Designing a minibinder against an Ancylobacter ProQ/FINO family protein

The target is a ProQ/FINO family protein from Ancylobacter, possibly a single domain of it.

Target sequence: MSETAPSPVVQDPAVLERRRRAQRKRDRKRAMVVRDILAERFPRCFMPKGEPKLPLKIGIYNDIKAAAPDIGGRRLFLALRDYTTGGTYLAAMREGADRIGLDGWPDGKVSAEQAADAQRRLRGKSRRISRDNVDDQDRAA

Starting minibinder: MKLTVEKLKKLQDEEVSGEFSVYFDVFQVDDKWDEEDLRDWLEFILEYYPEKKEEIYEFLEKQ

The two are predicted to dock like this:
Amino acid sequence: MSETAPSPVVQDPAVLERRRRAQRKRDRKRAMVVRDILAERFPRCFMPKGEPKLPLKIGIYNDIKAAAPDIGGRRLFLALRDYTTGGTYLAAMREGADRIGLDGWPDGKVSAEQAADAQRRLRGKSRRISRDNVDDQDRAA
Amino acid sequence: MKLTVEKLKKLQDEEVSGEFSVYFDVFQVDDKWDEEDLRDWLEFILEYYPEKKEEIYEFLEKQ
């Protein structure tokens, strides 16, 4: 048995993956706290988890940093990352849809390219959900 | 590699804008970003577009 080194045992791939998974779990928990804060402070553009979303203004991260500097940058980053990767946000990213600023007013639009990217990501999520439901379809055939 | 606002702004403008922007367009690299912002943004790009990883590192090394 090797002694505990002053350095971590990060060479072991299994240990590295376990640490990454634990960190992702912590990051998601932190993200949800801040998402609730954003929905409370900026309710015209941030919606609660699971509810229909609005596309966000390009660069809104910098606007939030200016308007709510009490939210640390990493906390805010994790919250926005979690928000924009969620399925209800991706569903809102339709070509030509208005993007919404912190004040609730339109500022920019979703381009065709952005909408196509959102649909590609949603199709990945939908395929997994559809696979889980395919057993019923097989019986109907 | 040292991350700077200048390097990541070029990456944003030349490699990521327009192609896979649905996750990143809310994050426009800004002169006020610190090292944590830069690292968080790059890690996000690499996590969600792992197929671009070598491309991105090659781009950043040339800057």

All the structures and outcomes here are computed, not measured, and real binding may differ from them.

Mutant 1. We begin with isoleucine in place of the binder's Phe27 and leucine in place of its Phe44. The pair is predicted to bind worse than the starting design. Phe27, in a loop, lies against the target's Tyr61, Phe77, Leu80 and Arg81, while Phe44, on the second helix, meets Phe77 and Arg81. Both replacements stay hydrophobic, but neither reaches Arg81, and the binder's Asp37 also loses its hold on Tyr61. The rings probably cover this surface more fully, though we cannot divide the cost between them.

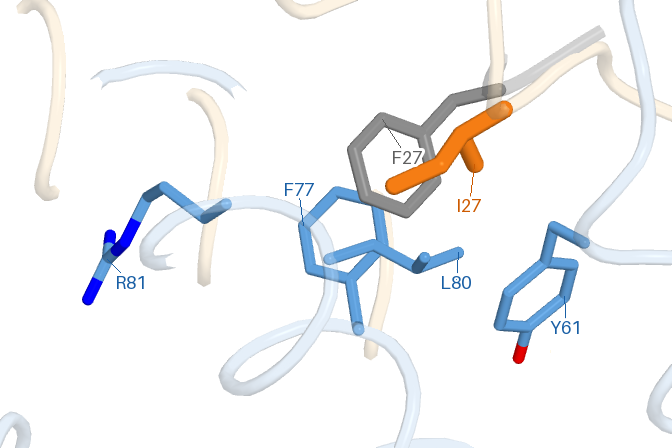
Isoleucine in place of Phe27 near Tyr61, Phe77, Leu80 and Arg81, with the old side chain gray, the new one orange and target residues blue. Dashes in these pictures mark polar contacts in a single prediction; the description keeps to bonds found in a majority of the models.

Mutant 2. Now take valine in place of Phe44, on its own. Computed binding goes down. Valine still touches the target's Phe77 but falls short of Arg81, and the binder's Asp37 again lets go of Tyr61. The binder's Glu47 gains a salt bridge to Arg74, yet comes near the like charge of the target's Asp27. With only one substitution, we can infer that the large ring at position 44 contributes in its own right.

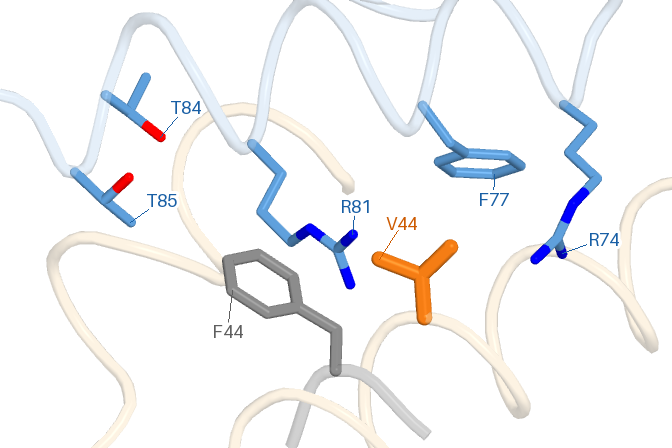
Valine in place of Phe44, with the target's Arg74, Phe77, Arg81, Thr84 and Thr85.

Mutant 3. With proline in place of Asp25, the design is expected to be a much weaker binder. This loop aspartate forms a salt bridge with the target's Arg99, and its backbone hydrogen-bonds to that of Gly59. Proline makes neither interaction and only grazes Ile58 and Gly59. It has no charge and no amide hydrogen, and it restricts the backbone, any of which could unsettle the loop. Nearby, the binder's Val22 comes away from Met93 and Ala118.

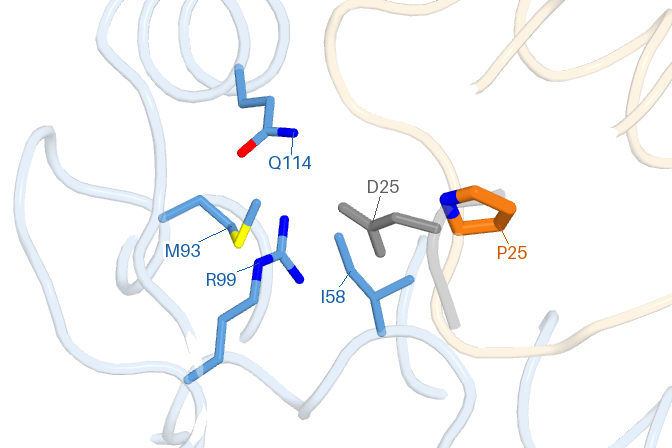
Proline in place of Asp25, with the target's Ile58, Met93, Arg99 and Gln114.

Mutant 4. Threonine in place of Asp30 leaves computed binding about the same. Aspartate rests against the target's Asn62, whereas threonine hardly reaches it, and the binder's Phe27 slips off Arg81. Neither contact seems to count for much here. We keep the starting design.

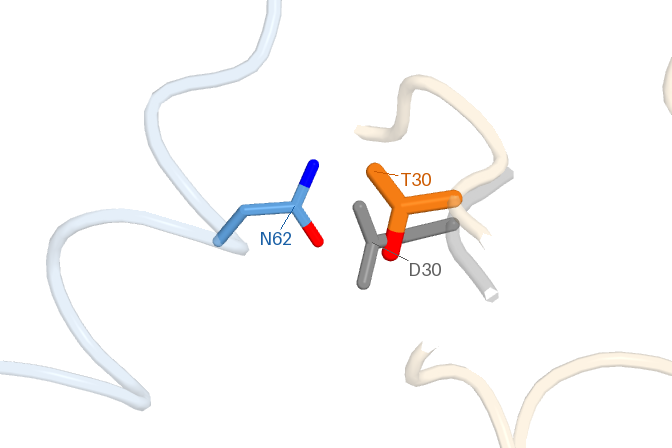
Threonine in place of Asp30, beside the target's Asn62.

Mutant 5. Next comes arginine in place of Phe44. This mutant is far inferior by the score. The prediction cannot place the binder with confidence, so we have no new contacts to read. Plausibly, a positive charge is a poor substitute for a ring lying against the target's Phe77 and its positively charged Arg81.

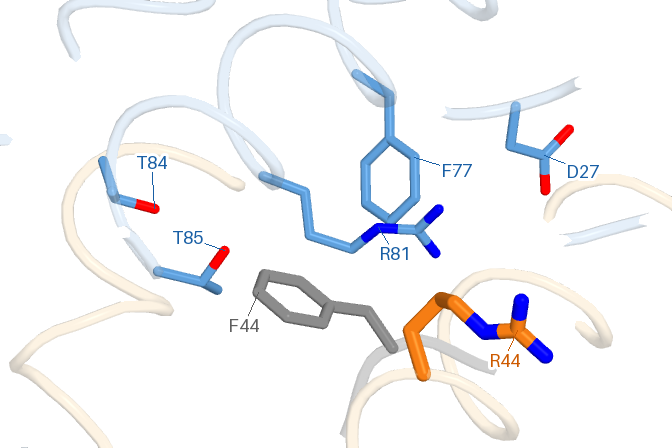
Arginine in place of Phe44, with the target's Asp27, Phe77, Arg81, Thr84 and Thr85.

Mutant 6. Here we have asparagine in place of Asp40 and glutamate in place of Lys53. Computed binding goes up. On the second helix, Asp40 forms a salt bridge with the target's Arg74 and touches Phe77. Asparagine touches both and hydrogen-bonds to Arg74, while the binder's Glu43 takes over the salt bridge. A neutral amide may sit more comfortably beside an aromatic ring. Position 53, on the third helix, has no lasting target contact either way, but we cannot rule out its contribution. Both substitutions carry forward into the best design so far.

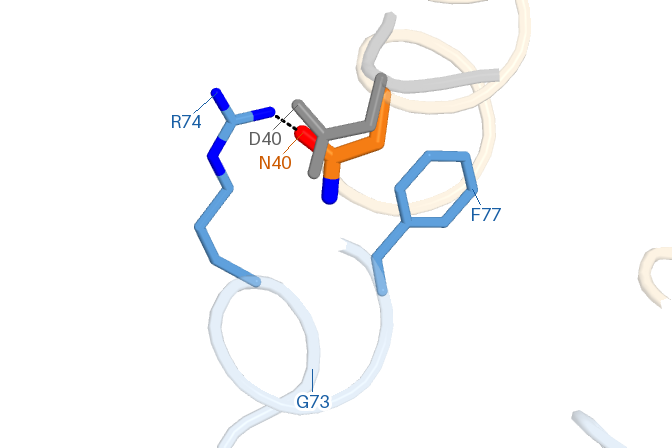
Asparagine in place of Asp40, with the target's Gly73, Arg74 and Phe77.

Mutant 7. Put isoleucine in place of Phe27 and phenylalanine in place of the new Asn40, and the result is predicted to bind worse than the best design so far. Isoleucine again misses the target's Arg81. Phenylalanine lies against Arg74 and Phe77 but cannot supply asparagine's hydrogen bond. The binder's Trp33 and Phe44 pick up hydrophobic contacts while its Tyr23 and Asp37 give some up. Added bulk apparently does not compensate, although either substitution could be responsible.

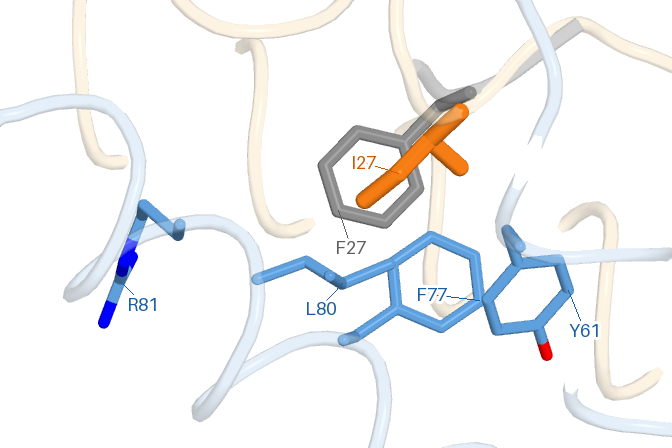
Isoleucine in place of Phe27, with the target's Tyr61, Phe77, Leu80 and Arg81.

Mutant 8. This one has glutamate in place of Asp13, leucine in place of Phe20 and methionine in place of Tyr23. It is expected to be a stronger binder. Of these, only loop position 23 steadily touches the target. Tyrosine meets the target's Thr85, Leu90 and Arg121; methionine gives up Leu90 but adds a hydrogen bond from the binder's backbone to Thr84. The binder's Ser21 also gains a hydrogen bond to Asp117, though Phe27 leaves Arg81. A flexible side chain may let the loop settle closer, but the credit belongs to the three together, and we keep them all.

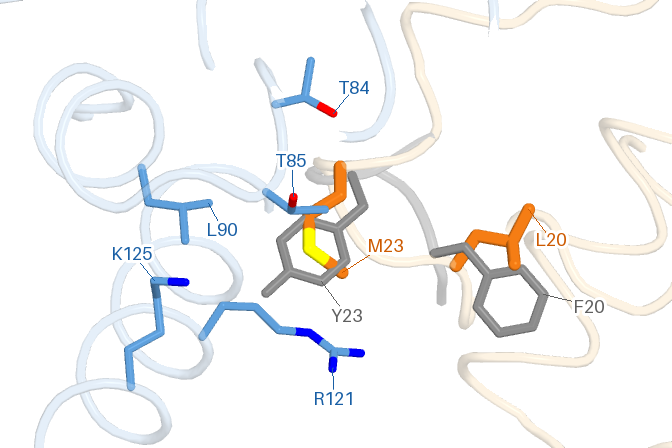
Methionine in place of Tyr23 and leucine in place of Phe20, with the target's Thr84, Thr85, Leu90, Arg121 and Lys125.

Mutant 9. Consider tyrosine in place of Val26, tyrosine in place of Glu36 and arginine in place of Tyr49. Computed binding drops sharply. Val26 nestles among the target's Leu56, Ile60, Leu80 and Thr84, with backbone hydrogen bonds to Ile60 and Tyr61. Tyrosine gains a hydrogen bond to Thr84 but loses Leu56 and Ile60, backbone bond included, which suggests it is too big for the pocket. The other two substitutions remove Glu36's contact with Arg74 and Tyr49's hydrogen bond to Arg121, so the cost may be shared.

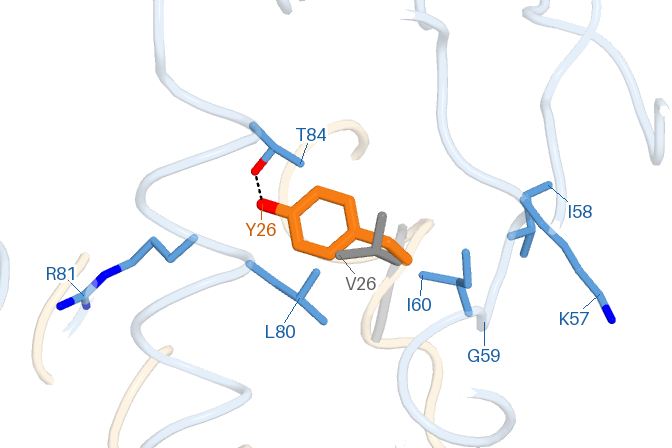
Tyrosine in place of Val26, with target residues including Ile58, Ile60, Leu80 and Thr84.

Mutant 10. With glutamate in place of Asp37 and valine in place of Leu60, the design is predicted to bind much worse. Asp37, on the second helix, touches and hydrogen-bonds to the target's Tyr61 and forms a salt bridge with Lys65. Glutamate keeps all of this, and the binder's position 60 stays clear of the target. Its Phe44 loses Thr85 while its Tyr48 gains Arg81. These contacts do not explain so large a drop.

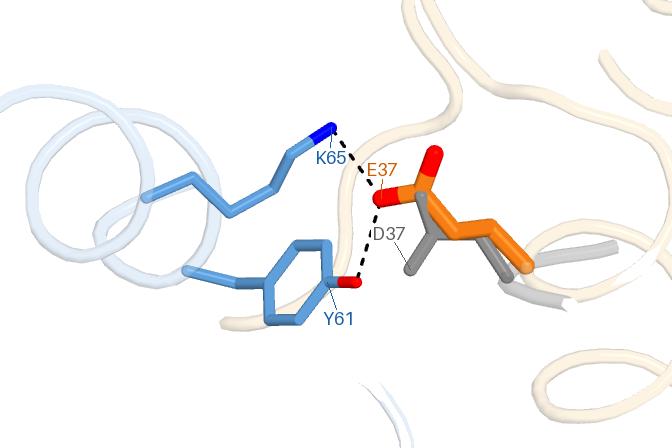
Glutamate in place of Asp37, with the target's Tyr61 and Lys65.

Mutant 11. Asparagine in place of Ser17 gives a design that is superior by the score. Neither side chain at this loop position makes a stable target contact, and the one gain is that the binder's Met23 now rests against the target's Thr84. The effect is presumably indirect, perhaps through the shape of the loop. This becomes the best design so far.

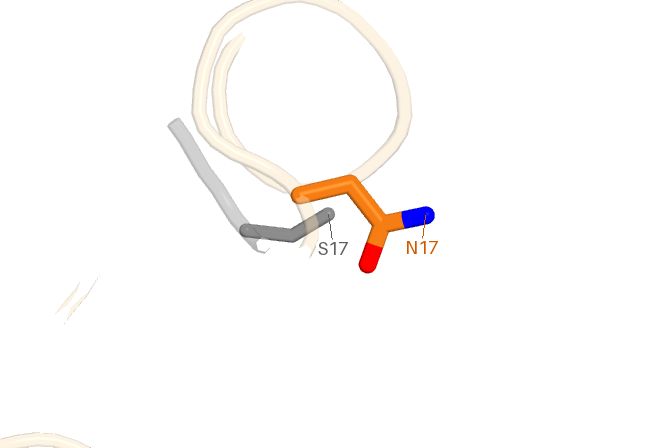
Asparagine in place of Ser17, with no target residue close enough to draw.

Mutant 12. We turn to lysine in place of Asp25 and methionine in place of Glu36. The expectation is a much weaker binder. Lysine preserves the backbone bond to the target's Gly59, but loses the contact with Ile58 and the salt bridge to Arg99, whose charge it would tend to repel. Methionine drops the contact with Arg74. The binder's Glu19 finds new partners in Arg120 and Arg121, apparently too little to offset the loss of two acidic side chains.

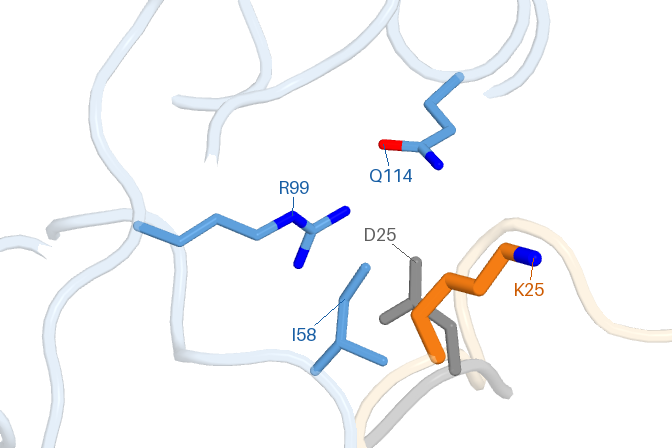
Lysine in place of Asp25, with the target's Ile58, Arg99 and Gln114.

Mutant 13. For isoleucine in place of Asp25 with tyrosine in place of Phe44, computed binding falls a long way. Isoleucine touches the target's Ile58 and Gln114 and keeps the Gly59 bond, but cannot pair with Arg99. Tyrosine holds Phe77 and Arg81 while losing Thr85. Although new bonds form elsewhere, the binder's Ser21, Val22 and Met23 all lose hydrogen bonds, so the damage seems to spread along the loop. We cannot single out either substitution.

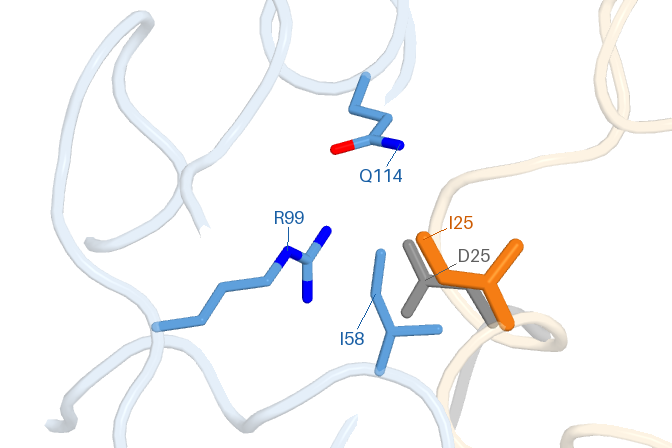
Isoleucine in place of Asp25, with the target's Ile58, Arg99 and Gln114.

Mutant 14. Now we combine glutamate in place of Asp25, aspartate in place of Lys32 and alanine in place of Phe44. By the score, this is greatly inferior. Glutamate retains the bonds to the target's Arg99 and Gly59, trading Ile58 for Gln114. Position 32 loses only a glancing contact with Lys65. Alanine keeps Phe77 but leaves Arg81 and Thr85 behind. Given mutant 2, the missing ring is a likely contributor, though the longer acid may also fit poorly.

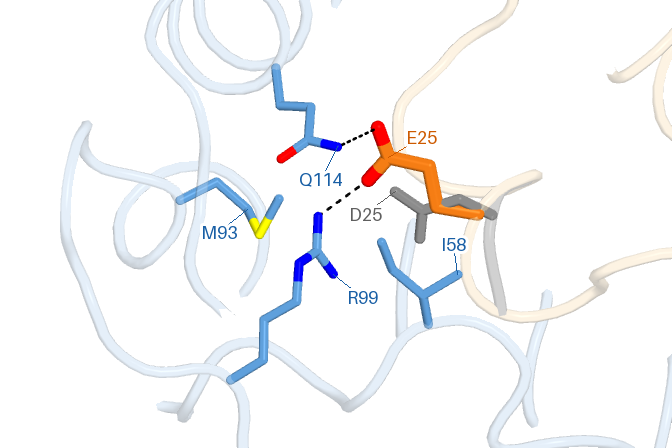
Glutamate in place of Asp25, with the target's Ile58, Met93, Arg99 and Gln114.

Mutant 15. Glutamine in place of Asp25, with nothing else changed, is predicted to bind worse. The backbone bond to the target's Gly59 survives, but the salt bridge to Arg99 becomes a neutral hydrogen bond, and the side chain shifts from Ile58 to Gln114. Taken with the other variants here, this suggests a preference for aspartate's charge and perhaps its short reach.

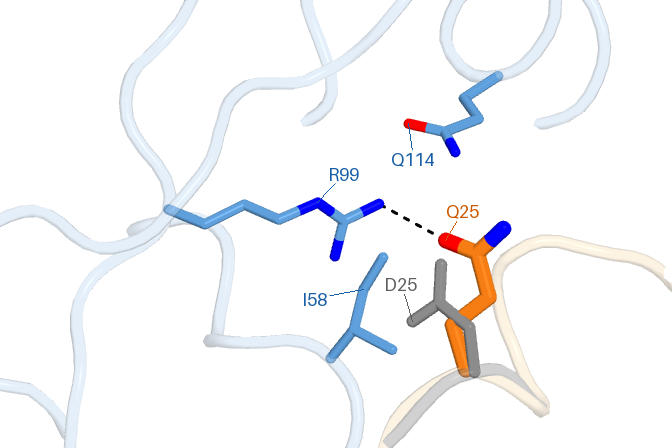
Glutamine in place of Asp25, with the target's Ile58, Arg99 and Gln114.

Mutant 16. When we put leucine in place of Asp37, computed binding goes down steeply. Leucine lies against the target's Tyr61 and Phe77 but can form neither the hydrogen bond to Tyr61 nor the salt bridge to Lys65. The binder's Gln28 also comes off Ile58 and Gly59. Those polar bonds probably matter, and mutant 10, which kept them, hints that their exact geometry may matter too.

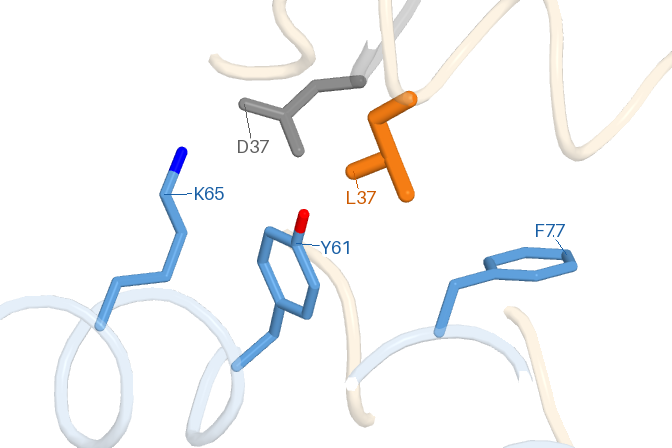
Leucine in place of Asp37, with the target's Tyr61, Lys65 and Phe77.

Mutant 17. Take alanine in place of Ser21 and tyrosine in place of Asp37. This design is expected to be a far weaker binder. No reliable arrangement of the complex emerges, so we can only reason from the old contacts. Alanine lacks the hydroxyl that bonds to the target's Asp117, and tyrosine puts a bulky, neutral ring where a small acid pairs with Lys65. Either could contribute.

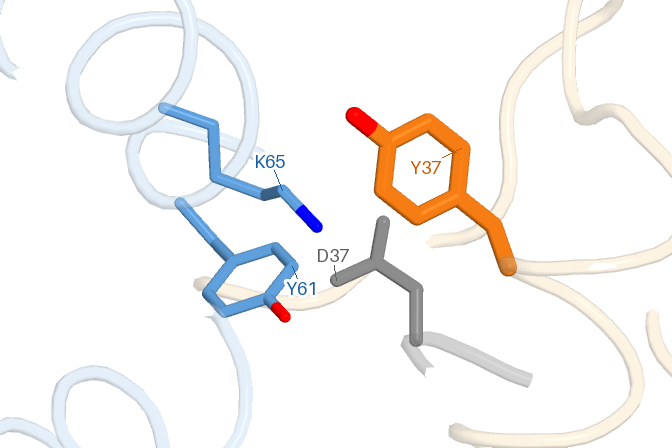
Tyrosine in place of Asp37, with the target's Tyr61 and Lys65.

The best design overall is mutant 11, which carries Glu13, Asn17, Leu20, Met23, Asn40 and Glu53. It is predicted to bind far better than the starting design, and its interface is modelled with confidence.

Final sequence: MKLTVEKLKKLQEEEVNGELSVMFDVFQVDDKWDEEDLRNWLEFILEYYPEKEEEIYEFLEKQ

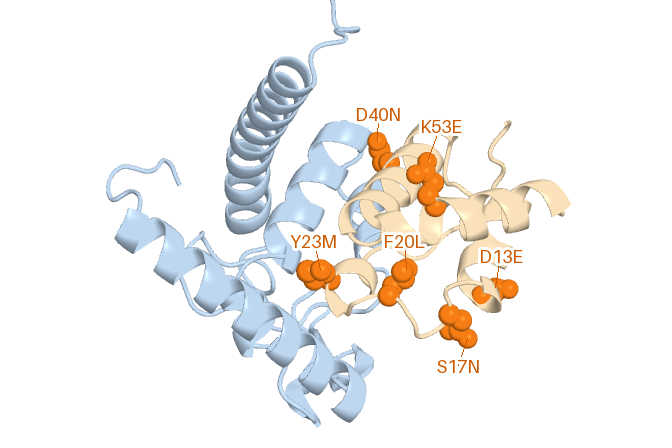
The final complex, with the target pale blue, the binder pale orange and the side chains that differ from the start as orange spheres.

So what does this target want? The predictions favor a binder loop that hydrogen-bonds along the backbone of the target's Gly59, Ile60 and Tyr61. In that loop, they favor aspartate at position 25 for Arg99, a compact valine at 26 for the hydrophobic pocket, and phenylalanine at 27 against Tyr61, Phe77 and Leu80. Ser21 and Met23 extend the interface to Asp117, Thr84 and Arg121. The evidence for positions 21, 23, 26 and 27 comes only from combined substitutions.

On the binder's second helix, the predictions favor aspartate at 37 for the target's Tyr61 and Lys65, and phenylalanine at 44 across Phe77, Arg81 and Thr85. Asparagine at 40, also introduced in combination, sits by Arg74, with Glu43 and Glu47 pairing with Arg74 and Arg81. Position 30 tolerates threonine, and position 17 shows that a residue without a steady contact can still matter. The things to avoid, by these predictions, are replacing the short acids at 25 and 37, shrinking or charging the ring at 44, and probably crowding the pocket at 26.